# Fitting a nanobody to the strands and loops of CpcS 2

How does a binder grip a surface where acids, bases and greasy side chains lie side by side? Covering a hydrophobic patch can mean burying the charge next door, and that charge then needs a partner. This is our problem with putative phycocyanobilin lyase CpcS 2 from Nostoc sp. Every structure and binding outcome here comes from computation rather than experiment.

Our target is: MKSLSKLVRTVDESQIIEFFQESVGEWCSQRRYYTLPDGETKEMMSMITIRFLEQGCDELQKLAQIHKLAESVFLICGAEVTWCSTDVLKNRSESEGSTLFGALGNILYRDRGFATSKPVTAQYNFPNPKTLCLRTEYNGSVFEEELKLIGSKYRTRQTIISRAGEQLMIGQYIEKRIVQ

Our starting nanobody is: EVQLVESGGGVVQPGGSLRLSCAASGFTFSRSAMYWYRQAAGIERELIASIYVGGVALYVKSVKGRFTISRDNSENTMYLQMNSLRAEDTGLYYCAKLGPGLEYEVYTGKKQPTYWGQGTLVTVSS

Here is the predicted structure of the unmutated complex.
């Protein structure tokens, strides 16, 4: 019966597949950053595009290679997240980029992290089917994130960055789906 | 390979006009913000205008009302219409684009362009 157990997805895997599928599309992200303990707030706006990555696609194969996973290991699904910061009213610095997520078990494999160009992994779980929690750790920093789908048109994201047990930054994001 | 090629520079009298073009290739132009910088002799490059996805444009105070930035996504080309030119507008004009970055850079809000054209010279003199 060991071969049949490899065909059964975990609850986490079923949930991440659905979460990524529901996340597909274009989003206008209103972002607010709080630098702790008493730093200033910053507000930014970004346009985000999310694509679903099917098992076996080139992006997931590349991601598995970057993480040096065995060739027999296939990431079950993933997402590509692309952002472009847009300053419609103010002279702000800009950013653009993309990152890949690939799921297997309770791990999300990434081609880069929030603040590193090196491959990282995150542990993930779902407190409920619409809420994805991530924990990533590298270079002495901990990144804790919560992404929540709210109806069909909104999602929220919260990011907390800590180092040496002290919280350094809070990011709060309200994201609205762009309707064509 | 990202390539940015400026054209349209030249010599013009004060009060005159010039139109600069930036031909872009090697990336998805319509999904990228694009920038014009200029550099006078002995000074660092300065941002003068930016155009974002969707066509929204921003200008520094010294050119606002005189310069117009625009883009044609079907031709992968950005433009800078420069009117009422002054002697202080003399310099080397560059188009520029940000490179792929980290999400951290959205938080810090400060990033310099990674890709630059070779520049096109604008000389305003009588």
């Amino acid at each position: 019966m060991k071969s049949l157990s490899k065909l059964v997805r975990t609850v986490d895997e079923s949930q991440i597949i659905e979460f990524f599928q529901e996340s597909v599309g274009e989003w206008c992200s209103q972002r607010r950053y709080y630098t702790l303990p008493d730093g200033e707030t910053k507000e930014m706006m970004s346009m985000i595009t999310i694509r679903f990555l099917e098992q076996g696609c080139d992006e997931l194969q590349k991601l598995a290679q970057i993480h040096k996973l065995a060739e027999s290991v296939f990431l079950i699904c993933g997402a590509e997240v692309t952002w472009c910061s847009t300053d419609v009213l103010k002279n702000r610095s800009e950013s653009e980029g993309s990152t890949l997520f690939g799921a297997l078990g309770n791990i999300l494999y990434r081609d880069r992290g929030f603040a590193t160009s090196k491959p990282v992994t995150a542990q993930y779980n779902f407190p409920n089917p619409k809420t994805l929690c991530l924990r990533t750790e590298y270079n002495g920093s901990v990144f804790e994130e919560e992404l929540k789908l709210i109806g069909s048109k909104y999602r929220t994201r919260q990011t907390i960055i800590s180092r040496a047990g002290e919280q350094l930054m809070i990011g709060q994001y309200i994201e609205k789906r762009i309707v064509q | 390979e990202v390539q940015l090629v400026e054209s349209g520079g030249g010599v013009v009298q004060p009060g005159g006009s010039l139109r600069l073009s930036c031909a872009a290739s090697g990336f998805t132009f319509s999904r990228s913000a694009m920038y014009w910088y200029r550099q006078a002799a002995g000074i660092e490059r300065e941002l003068i205008a930016s155009i974002y996805v969707g066509g929204v444009a921003l200008y520094v105070k010294s050119v606002k009302g005189r310069f117009t930035i625009s883009r044609d996504n079907s031709e992968n080309t950005m433009y800078l219409q420069m009117n009422s030119l002054r002697a202080e507008d003399t310099g080397l004009y560059y188009c520029a684009k940000l490179g792929p970055g980290l999400e951290y850079e959205v938080y810090t809000g400060k990033k310099q362009p990674t890709y630059w054209g070779q520049g096109t010279l604008v000389t305003v003199s009588s």

Numbering is sequential along each chain, rather than by an antibody scheme. Each candidate is made from the best design so far, the incumbent, and compared with it.

## Histidine in place of Tyr52, isoleucine in place of Tyr107

We begin with two binder tyrosines, in the binding loops CDR2 and CDR3. Their partners are unknown, because the starting design cannot be placed reliably on the target. The variant with histidine at 52 and isoleucine at 107 is predicted to engage the target less strongly than the incumbent. Its placement is also uncertain, so we have no structural explanation.

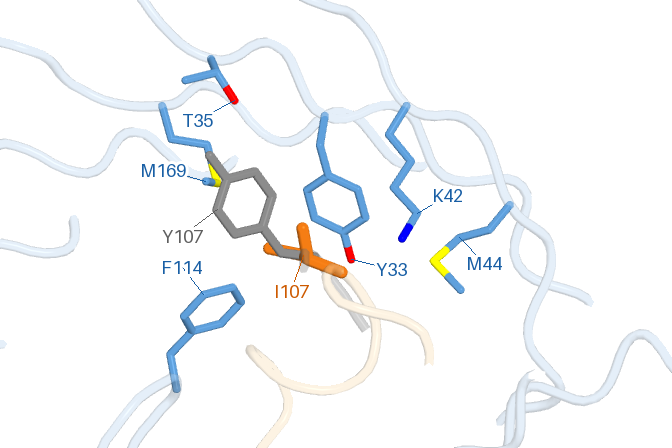
Isoleucine (new, orange) in place of Tyr107 (old, gray), with target residues in blue, including Tyr33, Thr35 and Met169. These views use one predicted model apiece and draw its polar contacts as dashes; the text counts only contacts that most of the models share.

## Threonine in place of Gly109

Gly109, in CDR3, likewise has no partners we can assign. When threonine is introduced, the modelled complex is weaker. Glycine may permit a bend that threonine resists, but without a trustworthy placement that is a guess.

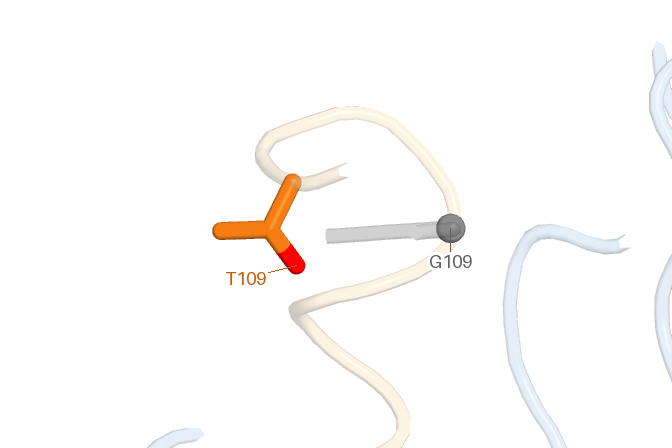
Threonine in place of Gly109, with the old binder laid onto the new pose and no target residue near enough to draw.

## Phenylalanine in place of Thr108

Next door, the contacts are equally unknown. It is phenylalanine in place of Thr108 that we are evaluating, and the result is predicted to be a looser binder. The aromatic ring brings no settled arrangement, and we keep the starting design.

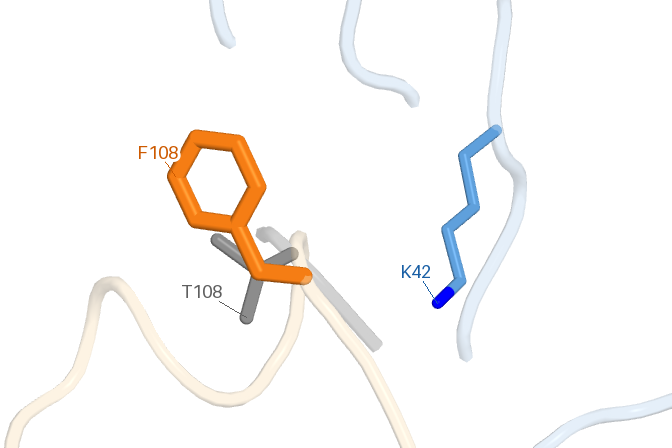
Phenylalanine in place of Thr108, with target Lys42.

## Glutamate in place of Pro100

Pro100 constrains the CDR3 backbone, though we cannot say what it touches. In our computational screen, glutamate here is predicted to strengthen binding greatly, and this candidate becomes the incumbent.

We now have a credible complex, yet the new glutamate lies near the target's Glu96, another negative charge. The gain therefore probably comes from removing proline, which frees the backbone and restores an amide hydrogen.

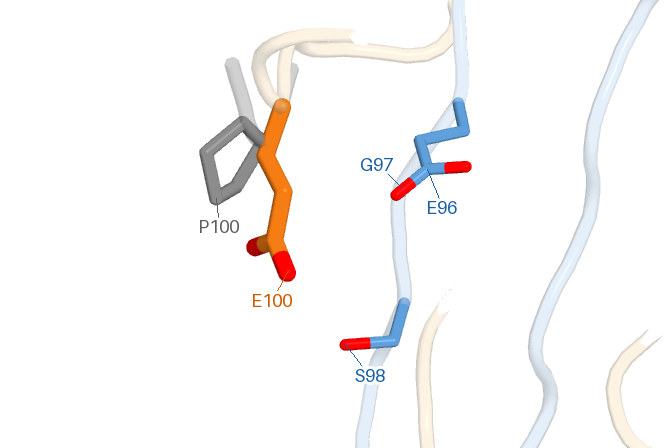
Glutamate in place of Pro100, with target Glu96, Gly97 and Ser98.

## Histidine in place of Val56

Val56, in CDR2, rests against target Glu26, Met47, Ile178 and Gln180. In the histidine variant, predicted recognition of the target is about equal to the incumbent's. Histidine keeps Met47 and Ile178 and hydrogen bonds to Gln180, but leaves Glu26. The trade appears even, so valine stays.

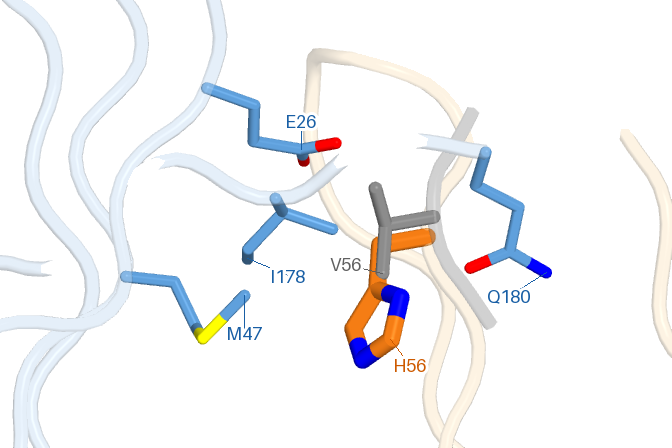
Histidine in place of Val56, with target Glu26, Met47, Ile178 and Gln180.

## Tryptophan in place of Tyr52, glutamate in place of Val106

Tyr52 lies against target Met47 and Cys84, while Val106, in CDR3, touches target Met44. If we introduce tryptophan and glutamate respectively, what we see is looser predicted binding, and neither is carried forward.

Yet Glu106 forms a salt bridge with target Arg31 and hydrogen bonds to Tyr33, Ser85 and Ser95. Tryptophan adds target Ser46, while contacts elsewhere with Glu80, Ile178 and Ser117 disappear. The larger ring may shift the binder, though this pair cannot assign blame.

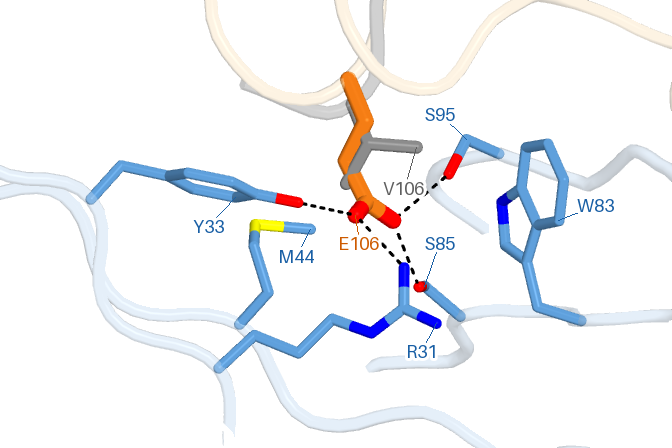
Glutamate in place of Val106, with target Arg31, Tyr33, Met44, Ser85 and Ser95.

## Threonine in place of Val56, glutamate in place of Val106

Now glutamate replaces the valine touching target Met44, and threonine replaces the one beside target Glu26 and Met47. This variant is predicted to engage the target slightly more strongly than the incumbent, and we keep both replacements.

Threonine, shaped much like valine, holds on to Met47 and adds a hydrogen bond to Glu26. Glu106 pairs with target Arg31 and bonds to Tyr33, Ser46 and Ser85, whose hydroxyls suit a carboxylate. Either replacement could supply the small gain.

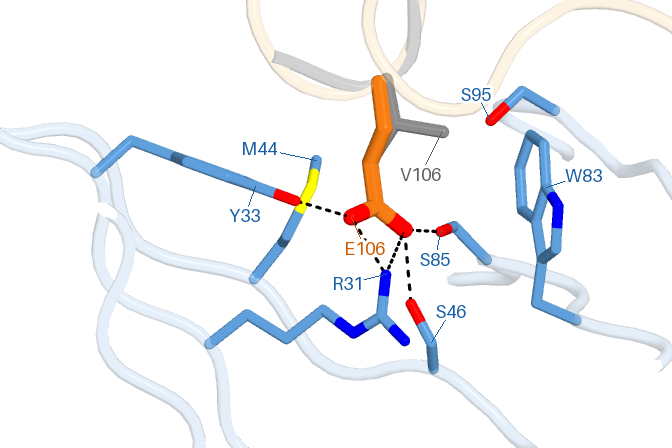
Glutamate in place of Val106, with target Arg31, Tyr33, Met44, Ser46 and Ser85.

## Proline in place of Glu103

Glu103, in CDR3, forms salt bridges with target Arg31 and Arg157 and leans on Trp83 and Phe114. When proline is introduced, the predicted strength of the complex is essentially no different, and the incumbent stands.

Proline loses the salt bridges but keeps the aromatic neighbours. Perhaps those bridges only just repay the cost of stripping water from the charges.

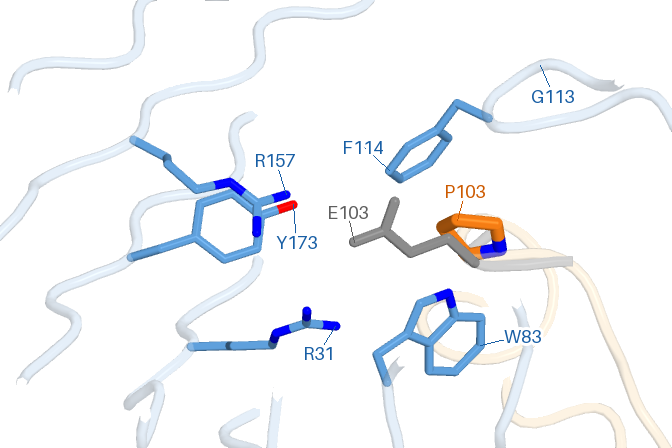
Proline in place of Glu103, with target Arg31, Trp83, Phe114 and Arg157.

## Tyrosine in place of Leu102

Leu102, in CDR3, nestles against a target loop at Ala115, Thr116 and Ser117. It is tyrosine that we evaluate here, and the result is a looser binder by prediction. The ring reaches target Arg112 but gives up Ala115, suggesting that leucine, which we retain, fits this loop more snugly.

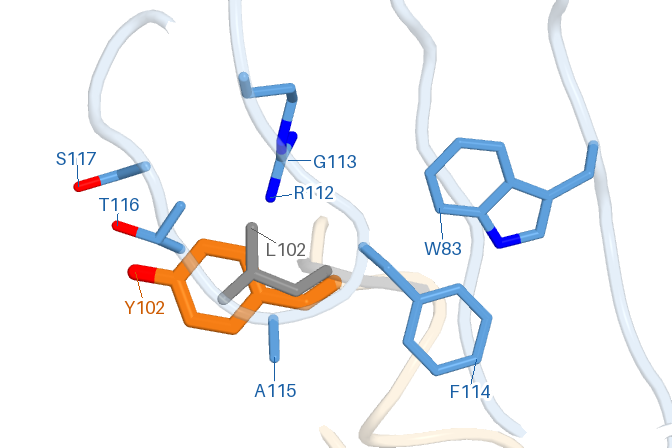
Tyrosine in place of Leu102, with target Trp83 and the loop from Arg112 to Ser117.

## Tyrosine in place of Glu103, isoleucine in place of Tyr104

Glu103 pairs with the target's arginines, while its neighbour Tyr104 touches target Phe114 and Ala115 and bonds backbone to backbone with Phe114. In our screen, tyrosine at 103 with isoleucine at 104 is predicted to weaken binding, so we keep neither.

Tyr103 hydrogen bonds to target Arg31 and Arg157, and Ile104 preserves the old contacts while adding target Ile161. However, binder Glu106 loses its bond to Ser46, and binder Tyr107 its bond to Lys42. A bulky ring at 103 may be disturbing nearby interactions.

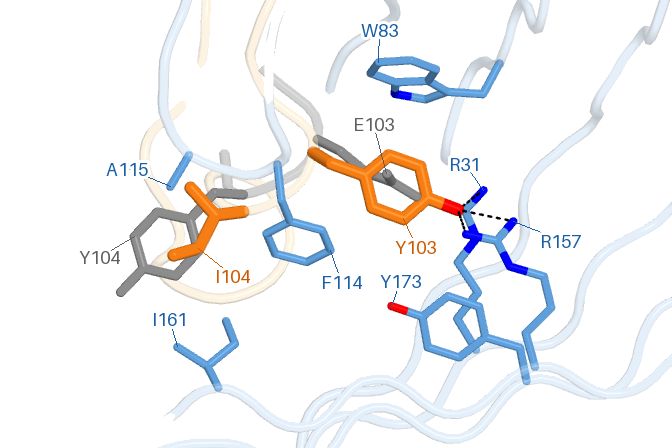
Tyrosine in place of Glu103 and isoleucine in place of Tyr104, with target Arg31, Phe114, Arg157 and Ile161.

## Arginine in place of Thr56

Thr56 hydrogen bonds to target Glu26 and touches Met47. In the arginine variant, predicted recognition is far poorer than in the incumbent. We might expect a salt bridge to Glu26, but the binder can no longer be placed reliably. Since valine, histidine and threonine are all accommodated, arginine's length or charge is the likely trouble. Threonine stays.

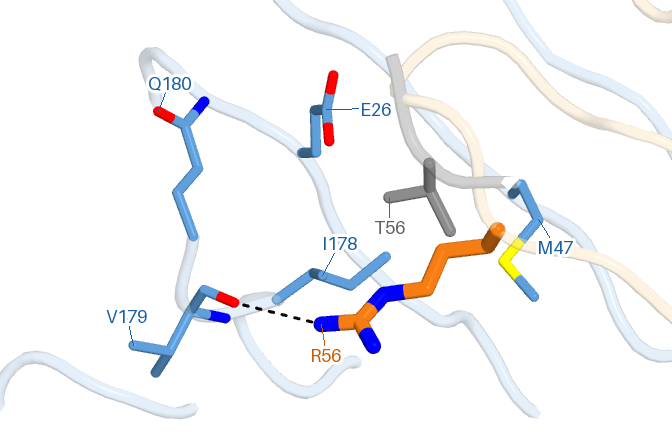
Arginine in place of Thr56, with target Glu26, Met47, Ile178 and Gln180.

## Aspartate in place of Leu102, phenylalanine in place of Tyr104

Together, Leu102 and Tyr104 cover the target loop from Phe114 to Ser117. If we introduce aspartate and phenylalanine respectively, what we see is looser computed binding, and the incumbent remains.

Phenylalanine reproduces tyrosine's contacts, whereas aspartate touches only Ala115, and binder Glu103 loses its bridge to target Arg31. Suspicion falls on the short, charged aspartate, although it is not tested alone.

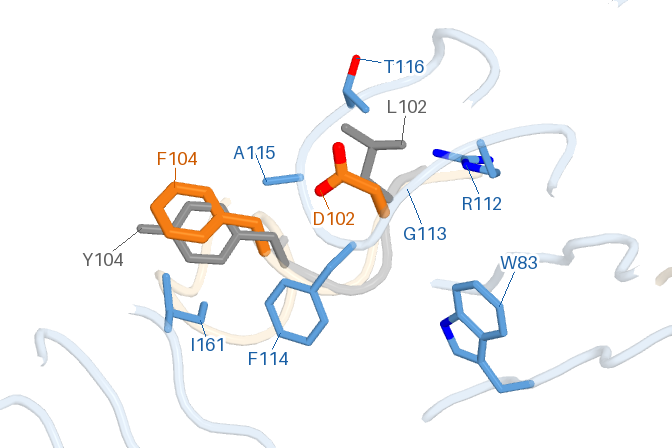
Aspartate in place of Leu102 and phenylalanine in place of Tyr104, with target Phe114, Ala115 and Thr116.

## Lysine in place of Glu100

Glu100 touches target Gly97 and sits near the negative Glu96. The lysine variant is predicted to engage the target more strongly than the incumbent, and it takes over.

Lysine lies along both Glu96 and Gly97, and the backbone of binder Ala33 gains a bond to Glu96. Lys100 forms no salt bridge, and binder Lys97 actually loses its own with Glu96. Relief of repulsion and closer packing are the likeliest reasons for the gain.

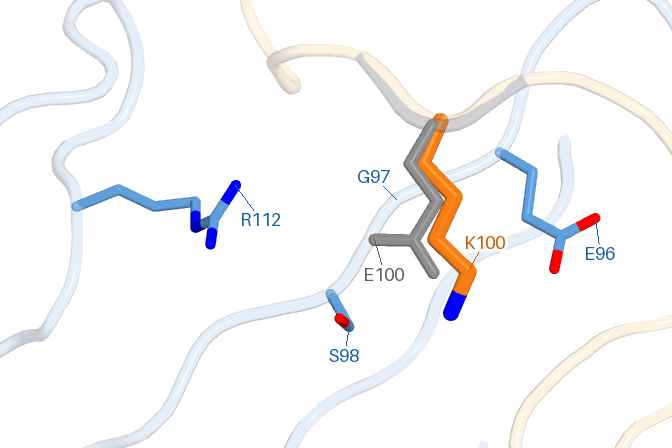
Lysine in place of Glu100, with target Glu96, Gly97, Ser98 and Arg112.

## Asparagine in place of Leu98, aspartate in place of Glu106

Leu98, in CDR3, covers target Ser93, Ser95 and Glu96, and Glu106 occupies the polar site by target Arg31. When asparagine and aspartate are introduced, the modelled complex is about as tight as before, so neither is adopted.

Asparagine hydrogen bonds to Ser93. Aspartate keeps the salt bridge and bonds to target Ser85 and Ser95, suggesting that this site can accommodate either acid.

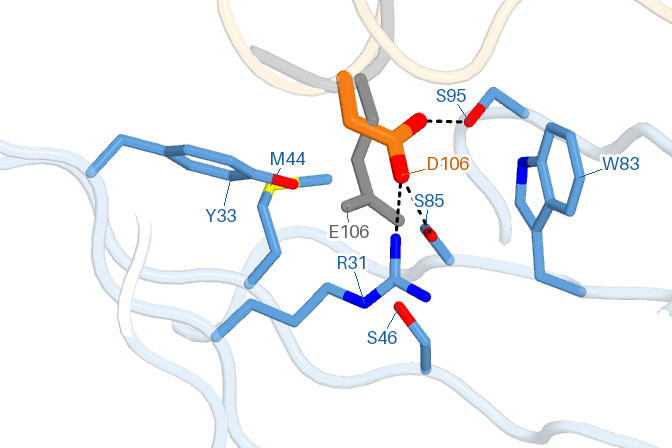
Aspartate in place of Glu106, with target Arg31, Tyr33, Ser85 and Ser95.

## Threonine in place of Leu102

We return to the leucine spanning target Ala115, Thr116 and Ser117. In our screen, threonine here is predicted to weaken binding, though with some doubt, and leucine stays. Threonine no longer reaches Ser117. Like tyrosine and aspartate, it covers only part of leucine's footprint, which may explain the trend.

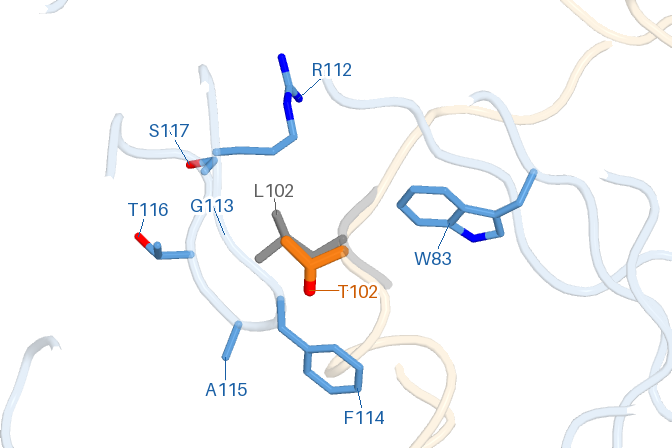
Threonine in place of Leu102, with target Ala115, Thr116 and Ser117.

## Isoleucine in place of Tyr104

Tyr104, against target Phe114 and Ala115, is now replaced alone. In the isoleucine variant, predicted recognition roughly equals that of the incumbent, which we keep.

Both contacts survive, as does the backbone bond to Phe114, so the ring seems dispensable. This points to Tyr103 as the liability in the earlier pair, although the incumbent has changed since then.

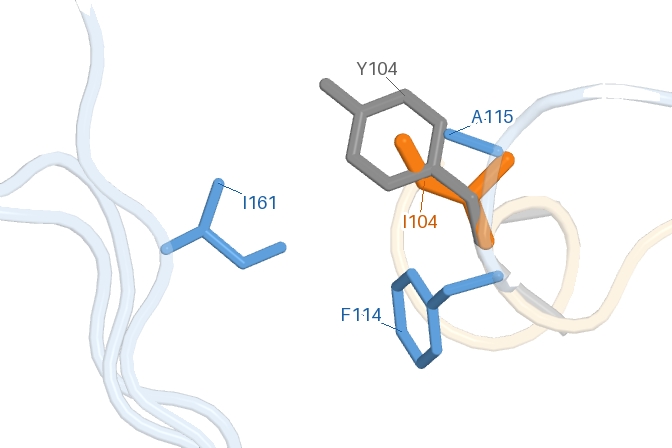
Isoleucine in place of Tyr104, with target Phe114, Ala115 and Ile161.

## Asparagine in place of Tyr104, histidine in place of Glu106

Tyr104 lies by target Phe114, and Glu106 engages target Arg31, Tyr33 and Ser46. If we introduce asparagine and histidine respectively, what we see is looser predicted binding, and the incumbent holds.

Asparagine keeps tyrosine's contacts. Histidine bonds to target Trp83 and Ser85 but abandons Arg31, Tyr33 and Ser46. Losing the acid is a plausible cause, though we cannot separate the two replacements.

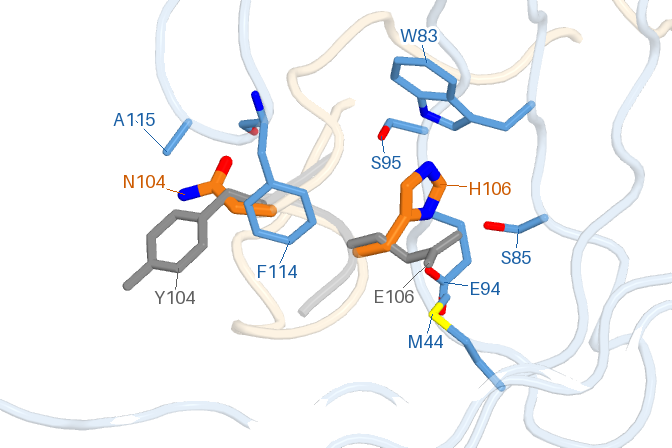
Histidine in place of Glu106 and asparagine in place of Tyr104, with target Met44, Trp83, Ser85 and Phe114.

## Threonine, lysine and glutamate together

Our best design carries threonine in place of Val56, lysine in place of Pro100 and glutamate in place of Val106. Its interface is confidently modelled, and it is predicted to bind far better than the start.

Its sequence is: EVQLVESGGGVVQPGGSLRLSCAASGFTFSRSAMYWYRQAAGIERELIASIYVGGTALYVKSVKGRFTISRDNSENTMYLQMNSLRAEDTGLYYCAKLGKGLEYEEYTGKKQPTYWGQGTLVTVSS

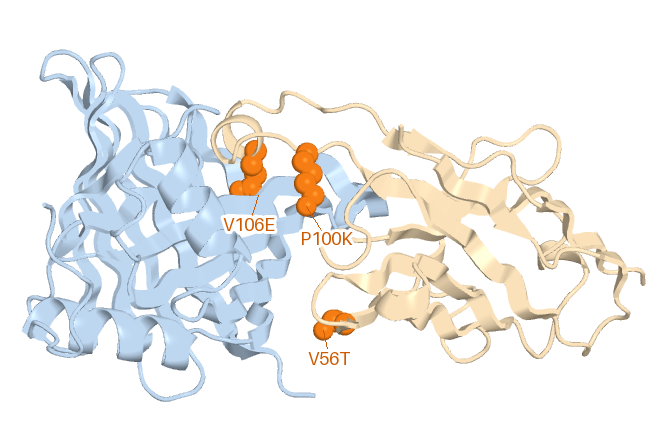
The whole final complex, with the target pale blue, the binder pale orange and the replaced side chains as orange spheres.

So what does this target want? The predictions favor an interface carried mainly by CDR3, with backbone bonds from binder Gly101 to target Glu96 and from binder Tyr104 to target Phe114. The largest gain comes from replacing proline at 100, where lysine suits the acidic surroundings better than glutamate.

They favor leucine at 102 and, on evidence from paired replacements only, an acid at 106 facing target Arg31. Position 103 accepts glutamate or proline against the target's aromatic rings, and 104 accepts tyrosine or isoleucine. In CDR2, they favor a modestly sized residue such as threonine at 56, and keeping Tyr52 against target Met47 and Cys84, though it is never varied alone.

Above all, the predictions advise against proline at 100 and arginine at 56. They also disfavor tyrosine at 102 and, more tentatively, short polar residues there, a large ring at 103 and histidine at 106.